# Side-chain preferences of a nanobody interface on acylphosphatase

## The target surface and the starting design

The binder covers a face of acylphosphatase, a small enzyme that hydrolyses acyl phosphates, where one side of a helix lies beside exposed strand. The helix offers lysines, a valine, a tyrosine and an asparagine. The strands add nonpolar side chains, charged ones and stretches of backbone open to hydrogen bonding. The surface is therefore mixed: partly greasy, rich in positive charge, and polar along its strand backbone. The target sequence used here may be one domain of the protein.

Target sequence: MIKQIKIKVYGQVQMVMFRDSVRRQAKKLGLTGWVKNEPDDTVQIFAEGDEEGLKELVKWCYNGPVLARVDKIDVEWGEATGKFDKFKIE

Starting nanobody (VHH) sequence: EVQLVESGGGVVQPGGSLRLSCVASRIAVSDSFMAWYRQTPGNQRDWLATILIDGRLLYADSVKGRFTVSRDNAKNTVYLQMNSLRPEDTALYYCRDQLLAYWGQGTLVTVSS

This is the structural model for those sequences.
């Protein structure tokens, strides 16, 4: 089933290639959407695709790239908009 | 359907301890990211602690050293041990499955003399 997820990642997650790594994982999982750094030092992800692929993205985010330290993640599920055709770094 | 039921809340004096329980149904707590949050009136729910699938424990700075999260897979239960309680810990405490984004109904903790 096609769904939407918003993921907010807290910790030492900026300037550690987090966004590049998310884009690679999302592409591998067939997901669309975007990832960006936020002014509050978090990483925000907006992704759409298959529900199981989205769950795998959340699981991956708790580990992150090698240099990252993830302290917590906030997750919100929703209905897909269908407005994205690729996964971008914003 | 997934249900999360918190218990163990109550009234306790400052400096006291409480242990909260969260019993899950229709999921295994070992297969998800189980978390505790709390909420005071007029405020957003604040994250407190998470136990990851691999057993790693994550804590908010505000409770580190005083609160401990754990789980008992045989009872499908997650616990929050709260020590050295303060009046500012008074809140409605929620259990959450962070992977599937389910919330429990909450259990009230009041720290008052």
């Amino acid at each position: 089933m096609i769904k939407q997820i918003k993921i907010k990642v807290y910790g030492q997650v900026q300037m550690v290639m987090f966004r590049d790594s998310v884009r690679r994982q999302a592409k591998k999982l067939g997901l669309t959407g975007w990832v960006k750094n936020e002014p509050d030092d978090t990483v925000q992800i907006f992704a759409e695709g298959d529900e199981e692929g989205l769950k795998e993205l959340v699981k991956w985010c708790y580990n992150g790239p090698v240099l990252a330290r993830v302290d917590k993640i906030d997750v919100e599920w929703g209905e897909a908009t269908g407005k994205f055709d690729k996964f971008k770094i914003e | 359907e997934v249900q999360l039921v918190e218990s163990g809340g109550g009234v306790v004096q400052p400096g006291g301890s409480l242990r909260l329980s969260c019993v899950a149904s229709r999921i295994a707590v070992s297969d998800s990211f189980m978390a505790w949050y709390r909420q005071t009136p007029g405020n957003q729910r604040d994250w407190l602690a998470t136990i990851l699938i691999d057993g790693r424990l994550l804590y908010a700075d505000s409770v580190k050293g005083r609160f401990t999260v754990s789980r008992d897979n045989a009872k499908n239960t997650v616990y929050l041990q709260m020590n050295s309680l303060r009046p500012e810990d008074t809140a409605l405490y929620y259990c959450r499955d962070q992977l599937l984004a389910y919330w429990g109904q909450g259990t009230l903790v009041t720290v008052s003399s």

Everything reported here, structures and outcomes alike, is computed; nothing has been measured in an assay. Residues are numbered sequentially along each chain, not by an antibody scheme.

On the target, the helical part of the site comprises K55, V58, K59, Y62 and N63, and the strand part V70, D71, K72, I73, D74, V75 and W77. In the starting design, the binder's CDR1 residue F33 packs against target V58, K59 and Y62. From CDR2, L52 and L58 pack against Y62, I53 lies against K59, and R56 hydrogen-bonds to N63. From CDR3, R96 hydrogen-bonds to the backbone of V75, while Q98 reaches both Y62 and the backbone of I73. L99 packs against K55 and V58, and its own backbone hydrogen-bonds to W77. Two framework residues join in: Y37 hydrogen-bonds to D74, and W47 packs against D71 and K72.

Each design below is compared with the working design, meaning the best one so far. At the outset that is the starting nanobody.

## R96K

The mutation R96K falls in CDR3, where the binder's R96 hydrogen-bonds to the backbone of target V75. Lysine keeps the positive charge in a different side chain.

The predicted binding is essentially unchanged, and the working design stays as it is. K96 makes no lasting contact with the target, and the hydrogen bond between binder Q98 and target Y62 also disappears from the model. Since losing both costs so little, the arginine's bond probably contributes little to the predicted strength.

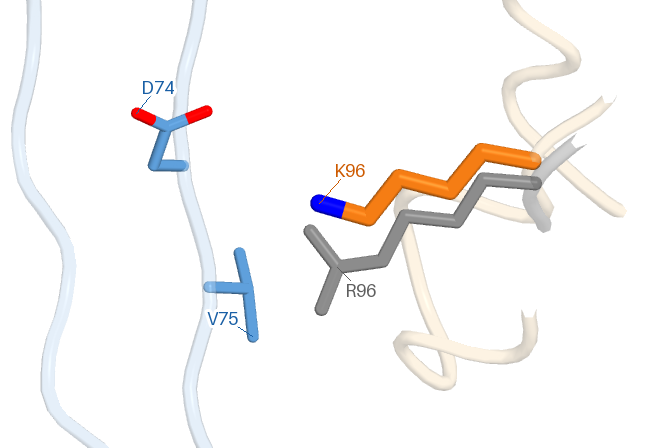
R96K at the interface, with the old side chain in gray, the new one in orange and target residues D74 and V75 in blue. Dashes in these pictures mark polar contacts in a single prediction; a bond that most other predictions lack is treated as absent in the text.

## L99F

L99 sits further along CDR3. Its side chain packs against target K55 and V58, and its backbone hydrogen-bonds to W77. The mutation L99F puts a larger, aromatic side chain in its place.

This design is predicted to diminish binding by a large margin, so L99 is kept. The model gives no reliable placement for F99, which leaves no contacts to interpret. Phenylalanine is still nonpolar, so its greater bulk is a possible cause.

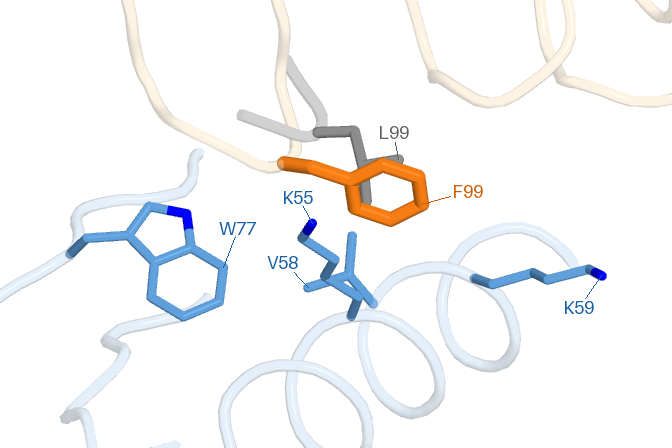
L99F, drawn with target residues K55, V58, K59 and W77.

## R96H

Position 96 comes up again, this time with the mutation R96H. The residue being replaced is still the arginine that hydrogen-bonds to the backbone of target V75. Histidine is aromatic and usually carries little positive charge near neutral pH.

The mutation is predicted to boost binding strongly, and H96 enters the working design. The gain does not come from a visible new contact, because H96 has no steady partner on the target. One inference fits both variants here: a full positive charge may be unwelcome near a surface that carries several lysines. Lysine keeps that charge and changes nothing, whereas histidine largely sheds it.

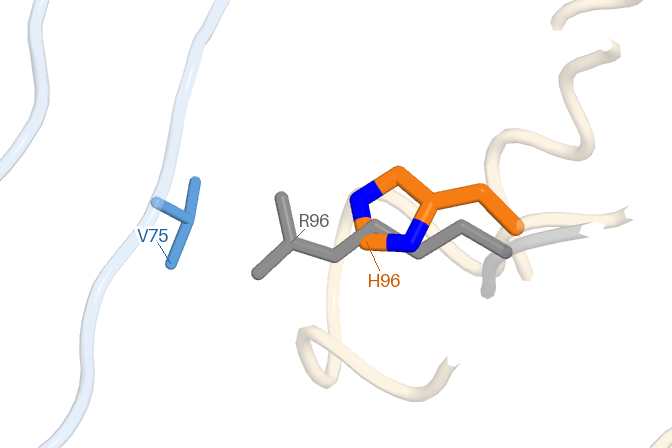
R96H, drawn with target residue V75.

## F33Y

F33, in CDR1, packs against target V58, K59 and Y62. The mutation F33Y retains the aromatic ring and adds a hydroxyl group.

Predicted binding falls sharply, and the working design keeps F33. Y33 still packs against target K59 and Y62 but no longer against V58. The added polar group probably suits this partly nonpolar patch less well than the plain ring.

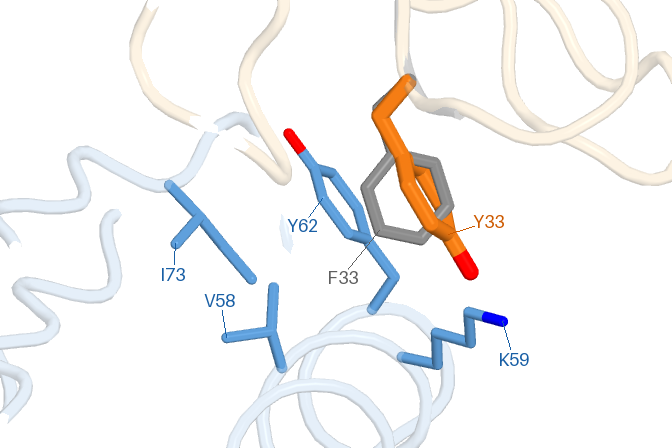
F33Y, drawn with target residues V58, K59, Y62 and I73.

## L58N

In CDR2, L58 packs against target Y62. The mutation L58N exchanges a nonpolar side chain for a polar one of similar size.

This design is predicted to boost binding, a clear gain though a smaller one than that of R96H. N58 joins H96 in the working design. The asparagine side chain hydrogen-bonds to the backbone of target V70 and D71, and the binder's W47 packs against D71 in the same model. The likely reason is that a polar side chain can satisfy exposed strand backbone in a way that leucine cannot.

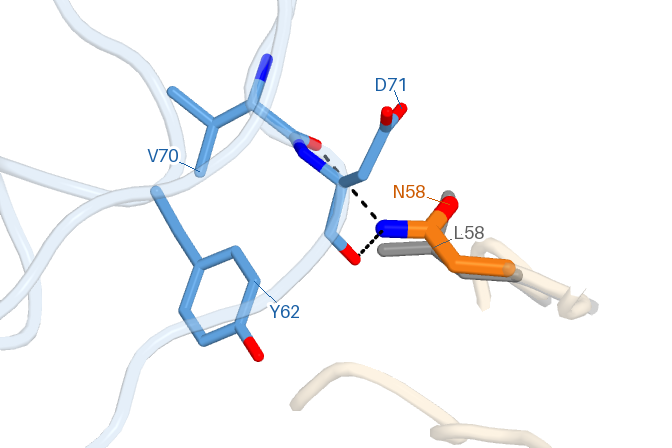
L58N, drawn with target residues Y62, V70 and D71.

## Q98N

Q98 of CDR3 has two hydrogen-bonding partners on the target, the side chain of Y62 and the backbone of I73. The mutation Q98N preserves the amide group but shortens the side chain.

Binding is predicted to diminish plainly, and Q98 remains. N98 still forms both hydrogen bonds, so the loss shows up elsewhere: the binder's W47 no longer packs against target D71, and N58 drops its bond to the backbone of V70. A shorter side chain may hold the same partners only at the expense of neighbouring contacts.

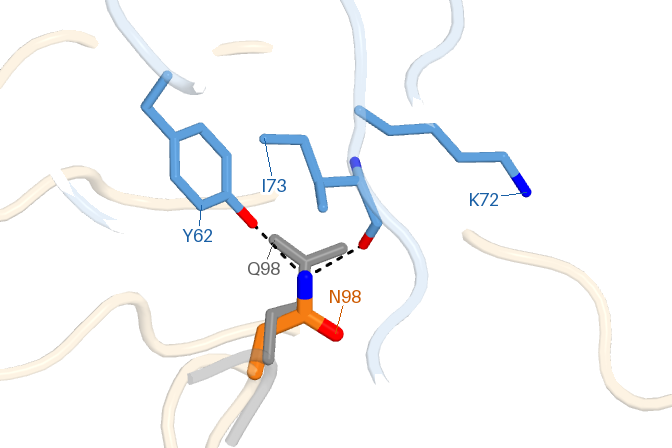
Q98N, drawn with target residues Y62, K72 and I73.

## L99W

The mutation L99W returns to the leucine that packs against target K55 and V58 and whose backbone bonds to W77. Tryptophan is nonpolar for the most part, but far bulkier.

The predicted effect is a severe loss of binding, and the working design is unchanged. W99 has no dependable position in the model, so its contacts cannot be read. As with phenylalanine, size is the plausible difficulty.

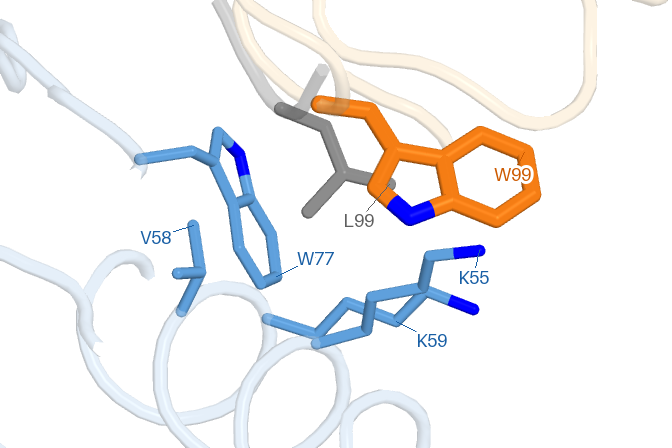
L99W, with the variant laid onto the earlier design's pose and target residues K55, V58, K59 and W77 drawn.

## L52M

L52 is a CDR2 residue that packs against target Y62. The mutation L52M substitutes another nonpolar side chain, longer and unbranched.

It is predicted to diminish binding greatly, so L52 stays. M52 still packs against Y62, and the binder's Q98 now packs there too, but W47 loses its contact with target D71. These modest shifts do not account for so large a drop.

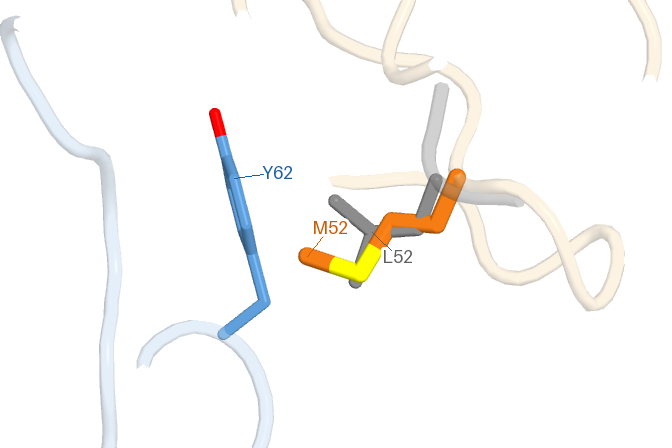
L52M, drawn with target residue Y62.

## L99E

Here the leucine at position 99, with its packing on target K55 and V58 and its backbone bond to W77, gives way to an acidic residue. On paper, L99E could pair a negative charge with the nearby lysines.

The design is nevertheless predicted to bind far less well, and L99 is retained. No trustworthy arrangement of E99 emerges, so any such pairing cannot be confirmed. The probable problem is a charged group where the working design places a nonpolar one.

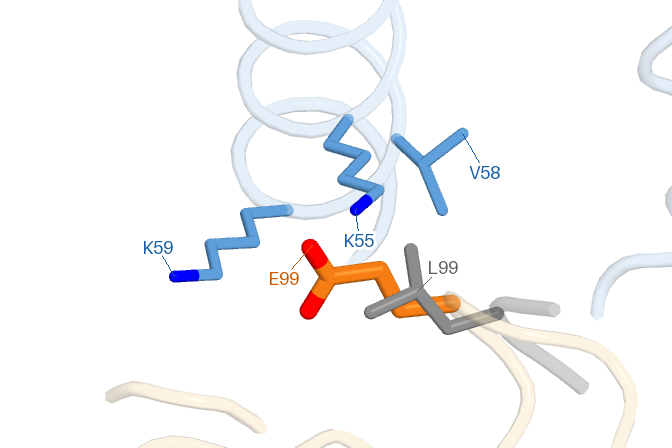
L99E, drawn with target residues K55, V58 and K59.

## L52R

The mutation L52R replaces the leucine packed against target Y62 with a long, positively charged side chain.

Predicted binding diminishes, though less drastically than with methionine at the same position, and the working design is not altered. R52 packs against Y62 and hydrogen-bonds to the backbone of target Y62 and V70. Meanwhile, the binder's N58 loses its bonds to the backbone of both V70 and D71. The new polar contacts appear to come in exchange for existing ones rather than in addition to them.

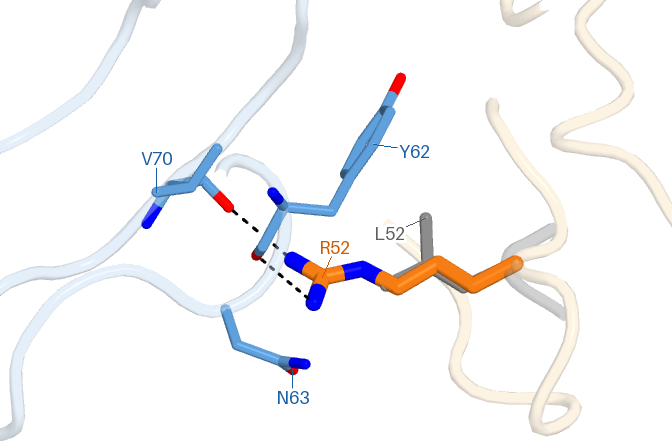
L52R, drawn with target residues Y62, N63 and V70.

## L100V

L100, next to L99 in CDR3, packs against target K55 in the working design. The mutation L100V keeps the side chain nonpolar but makes it smaller.

A large loss of binding is predicted, and L100 stays in place. V100 comes only marginally within reach of target K55 and W77. The smaller side chain probably leaves this part of the interface poorly filled.

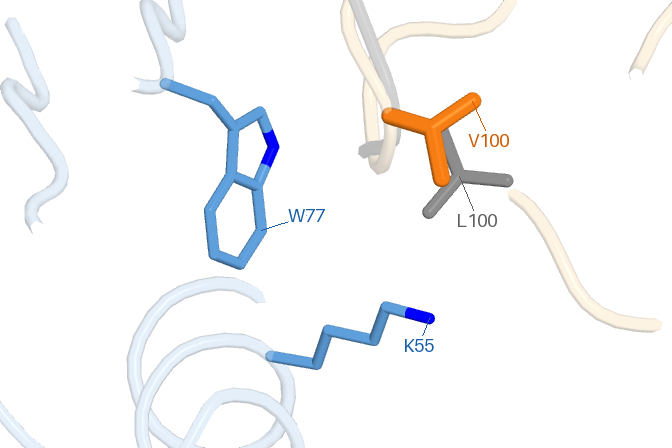
L100V, drawn with target residues K55 and W77.

## L99R

With L99R, the residue that packs against target K55 and V58 and bonds through its backbone to W77 becomes a long, positively charged one.

Binding is again predicted to drop steeply, and the leucine remains. R99 cannot be placed with confidence, so the model shows no replacement contacts. Positive charge close to target K55 is likely to be unfavourable, on top of the lost nonpolar packing.

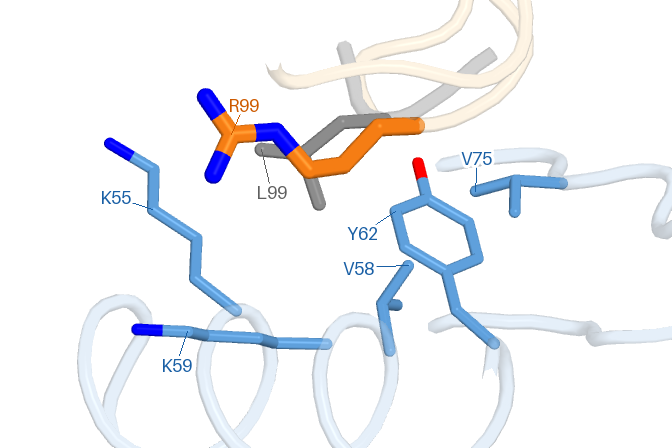
L99R, drawn with target residues K55, V58, K59, Y62 and V75.

## L100T

The mutation L100T introduces a side chain that is both smaller and more polar than the leucine packed against target K55.

The design is predicted to bind much more weakly, and the working design carries on with L100. T100 keeps no stable contact with the target. Elsewhere, the binder's W47 no longer packs against D71, and N58 gives up its bond to the backbone of V70. Reduced size and nonpolar surface together offer a reasonable explanation, consistent with the result for valine.

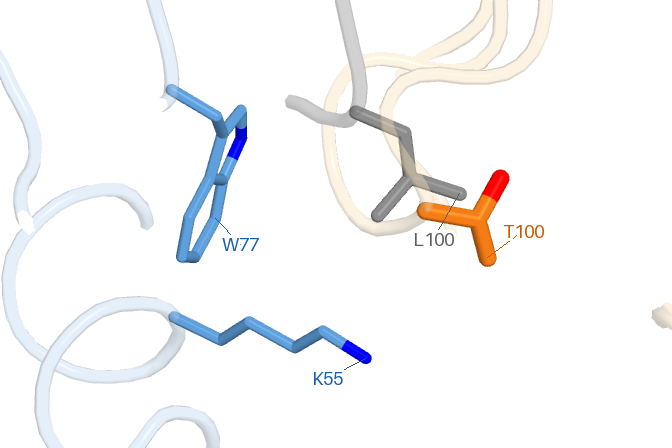
L100T, drawn with target residues K55 and W77.

## Q98I

Q98 hydrogen-bonds to target Y62 and to the backbone of I73. The mutation Q98I removes the amide and leaves a purely nonpolar side chain.

This is predicted to diminish binding to a plain but not extreme degree, and Q98 is kept. I98 packs against Y62 yet forms neither hydrogen bond, and the binder's L100 loses its packing against K55. Packing alone probably does not repay the lost polar contacts.

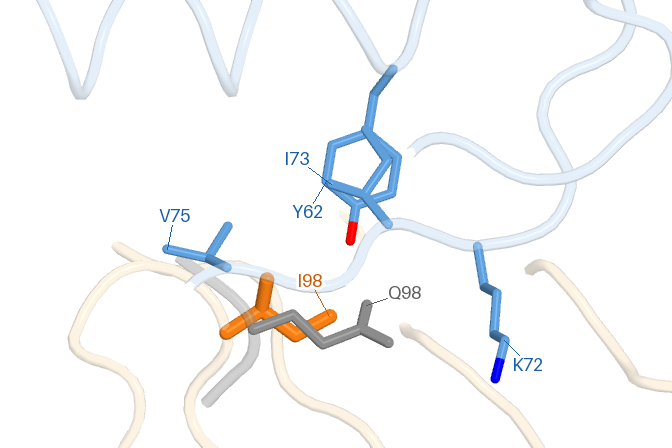
Q98I, drawn with target residues Y62, K72, I73 and V75.

## L99F on the H96 and N58 background

The mutation L99F is examined once more, now in a working design that carries H96 and N58. The leucine's contacts are as before: packing against target K55 and V58, and a backbone hydrogen bond to W77.

The large predicted loss of binding recurs, and L99 stays. F99 again lacks a reliable placement. The changes at positions 96 and 58 evidently do not make room for the larger aromatic ring, if bulk is indeed the obstacle.

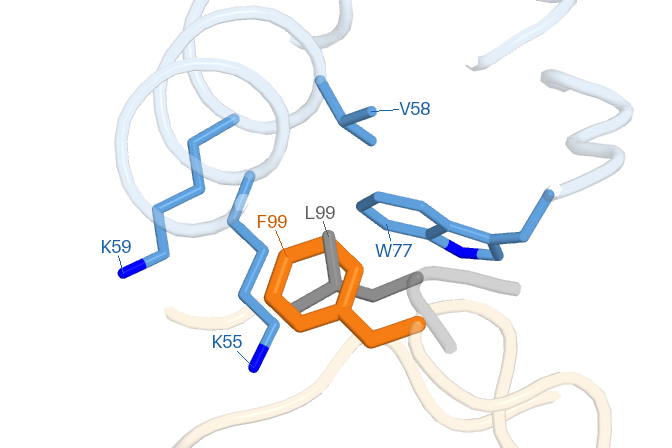
L99F in the later working design, drawn with target residues K55, V58, K59 and W77.

## R56Y

R56, in CDR2, hydrogen-bonds to target N63 at the helical side of the site. The mutation R56Y trades its charged, flexible side chain for an aromatic one that can still form hydrogen bonds.

The prediction is a large reduction in binding, and R56 is retained. Because Y56 has no well-defined position, the model does not show whether the link to N63 survives. Its possible loss is the simplest explanation, but an unconfirmed one.

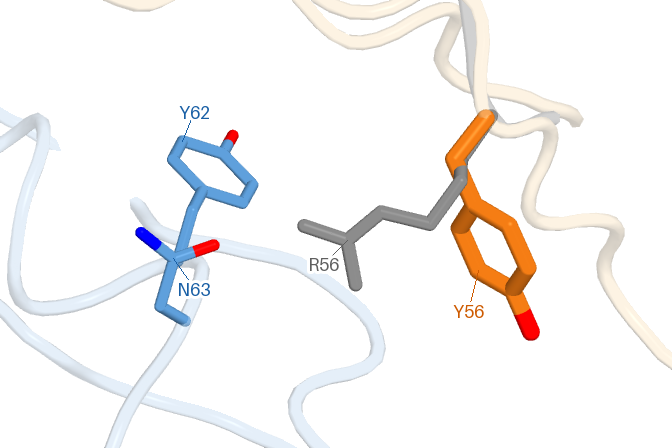
R56Y, drawn with target residues Y62 and N63.

## L52I

The mutation L52I is a subtle one: isoleucine has the same size and nonpolar character as the leucine that packs against target Y62, differing only in where it branches.

Even so, it is predicted to diminish binding heavily, and L52 holds its place. I52 still packs against Y62, and no other contact is seen to change. The contacts therefore do not explain the result, although sensitivity to side-chain shape is a possibility.

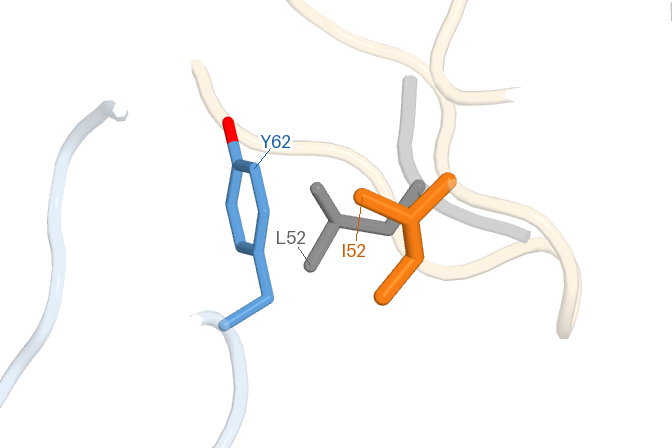
L52I, drawn with target residue Y62.

## A101Q

A101 lies at the end of the CDR3 contact region and only grazes target V75 and W77. The mutation A101Q places a much larger, polar side chain there.

Predicted binding declines markedly, and A101 is left as it was. The model finds no convincing placement for Q101. Added bulk at a close but lightly touching position is the likeliest cause.

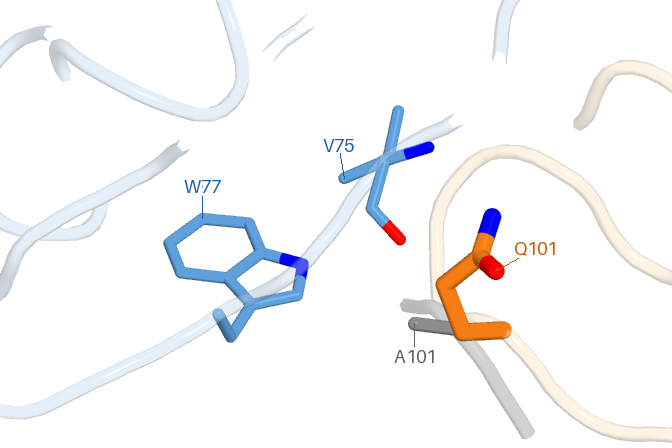
A101Q, drawn with target residues V75 and W77.

## The resulting design

The best design overall is the starting nanobody with two mutations, R96H and L58N. It is predicted to bind far better than the starting design, and its modelled interface is confident.

Final nanobody sequence: EVQLVESGGGVVQPGGSLRLSCVASRIAVSDSFMAWYRQTPGNQRDWLATILIDGRLNYADSVKGRFTVSRDNAKNTVYLQMNSLRPEDTALYYCHDQLLAYWGQGTLVTVSS

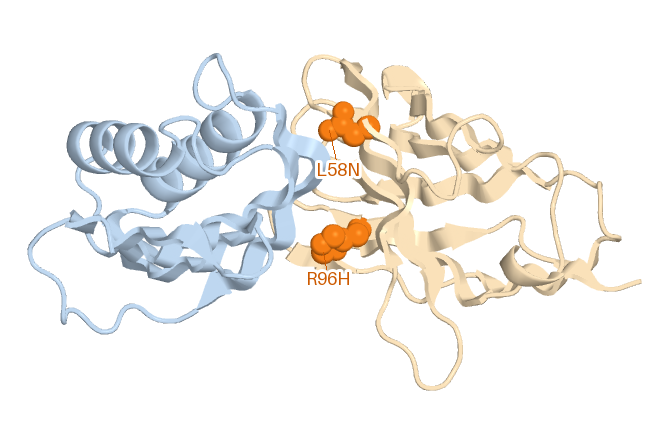
The whole final complex, with the target in pale blue, the binder in pale orange and the side chains that differ from the start as orange spheres.

## What this target favors in a binder

The predictions favor a nonpolar core flanked by well-placed polar groups. On the helical side, binder position 33 favors phenylalanine against target V58, K59 and Y62; the one alternative tried, tyrosine, suggests that even a single added hydroxyl is costly. Position 52 favors leucine against Y62. Methionine, isoleucine and arginine all do worse there while still touching Y62, so contact alone is a poor guide at this position.

In CDR3, position 99 is the most thoroughly explored. Leucine is preferred over larger aromatic, acidic and basic side chains, which points to a nonpolar residue of moderate size beside target K55 and V58. Position 100 also favors leucine, since smaller replacements lose their hold on K55. Position 101 appears to call for something small, although only glutamine has been compared with alanine.

The polar positions have their own demands. Position 98 favors glutamine, which is long enough to bond with Y62 and the I73 backbone without disturbing its neighbours. Position 58 favors asparagine over leucine, because it can engage the strand backbone at V70 and D71. Position 56 favors arginine near N63, on the evidence of a single replacement. At position 96, histidine is preferred over arginine and lysine, perhaps because it carries less positive charge, but no contact confirms this.

The things to avoid, then, are extra bulk or charge at position 99, shortened side chains at 98 and 100, and new polar contacts that displace existing ones. Binder residues Y37, W47 and I53 also touch the target, but no mutation tests them, so their importance remains open.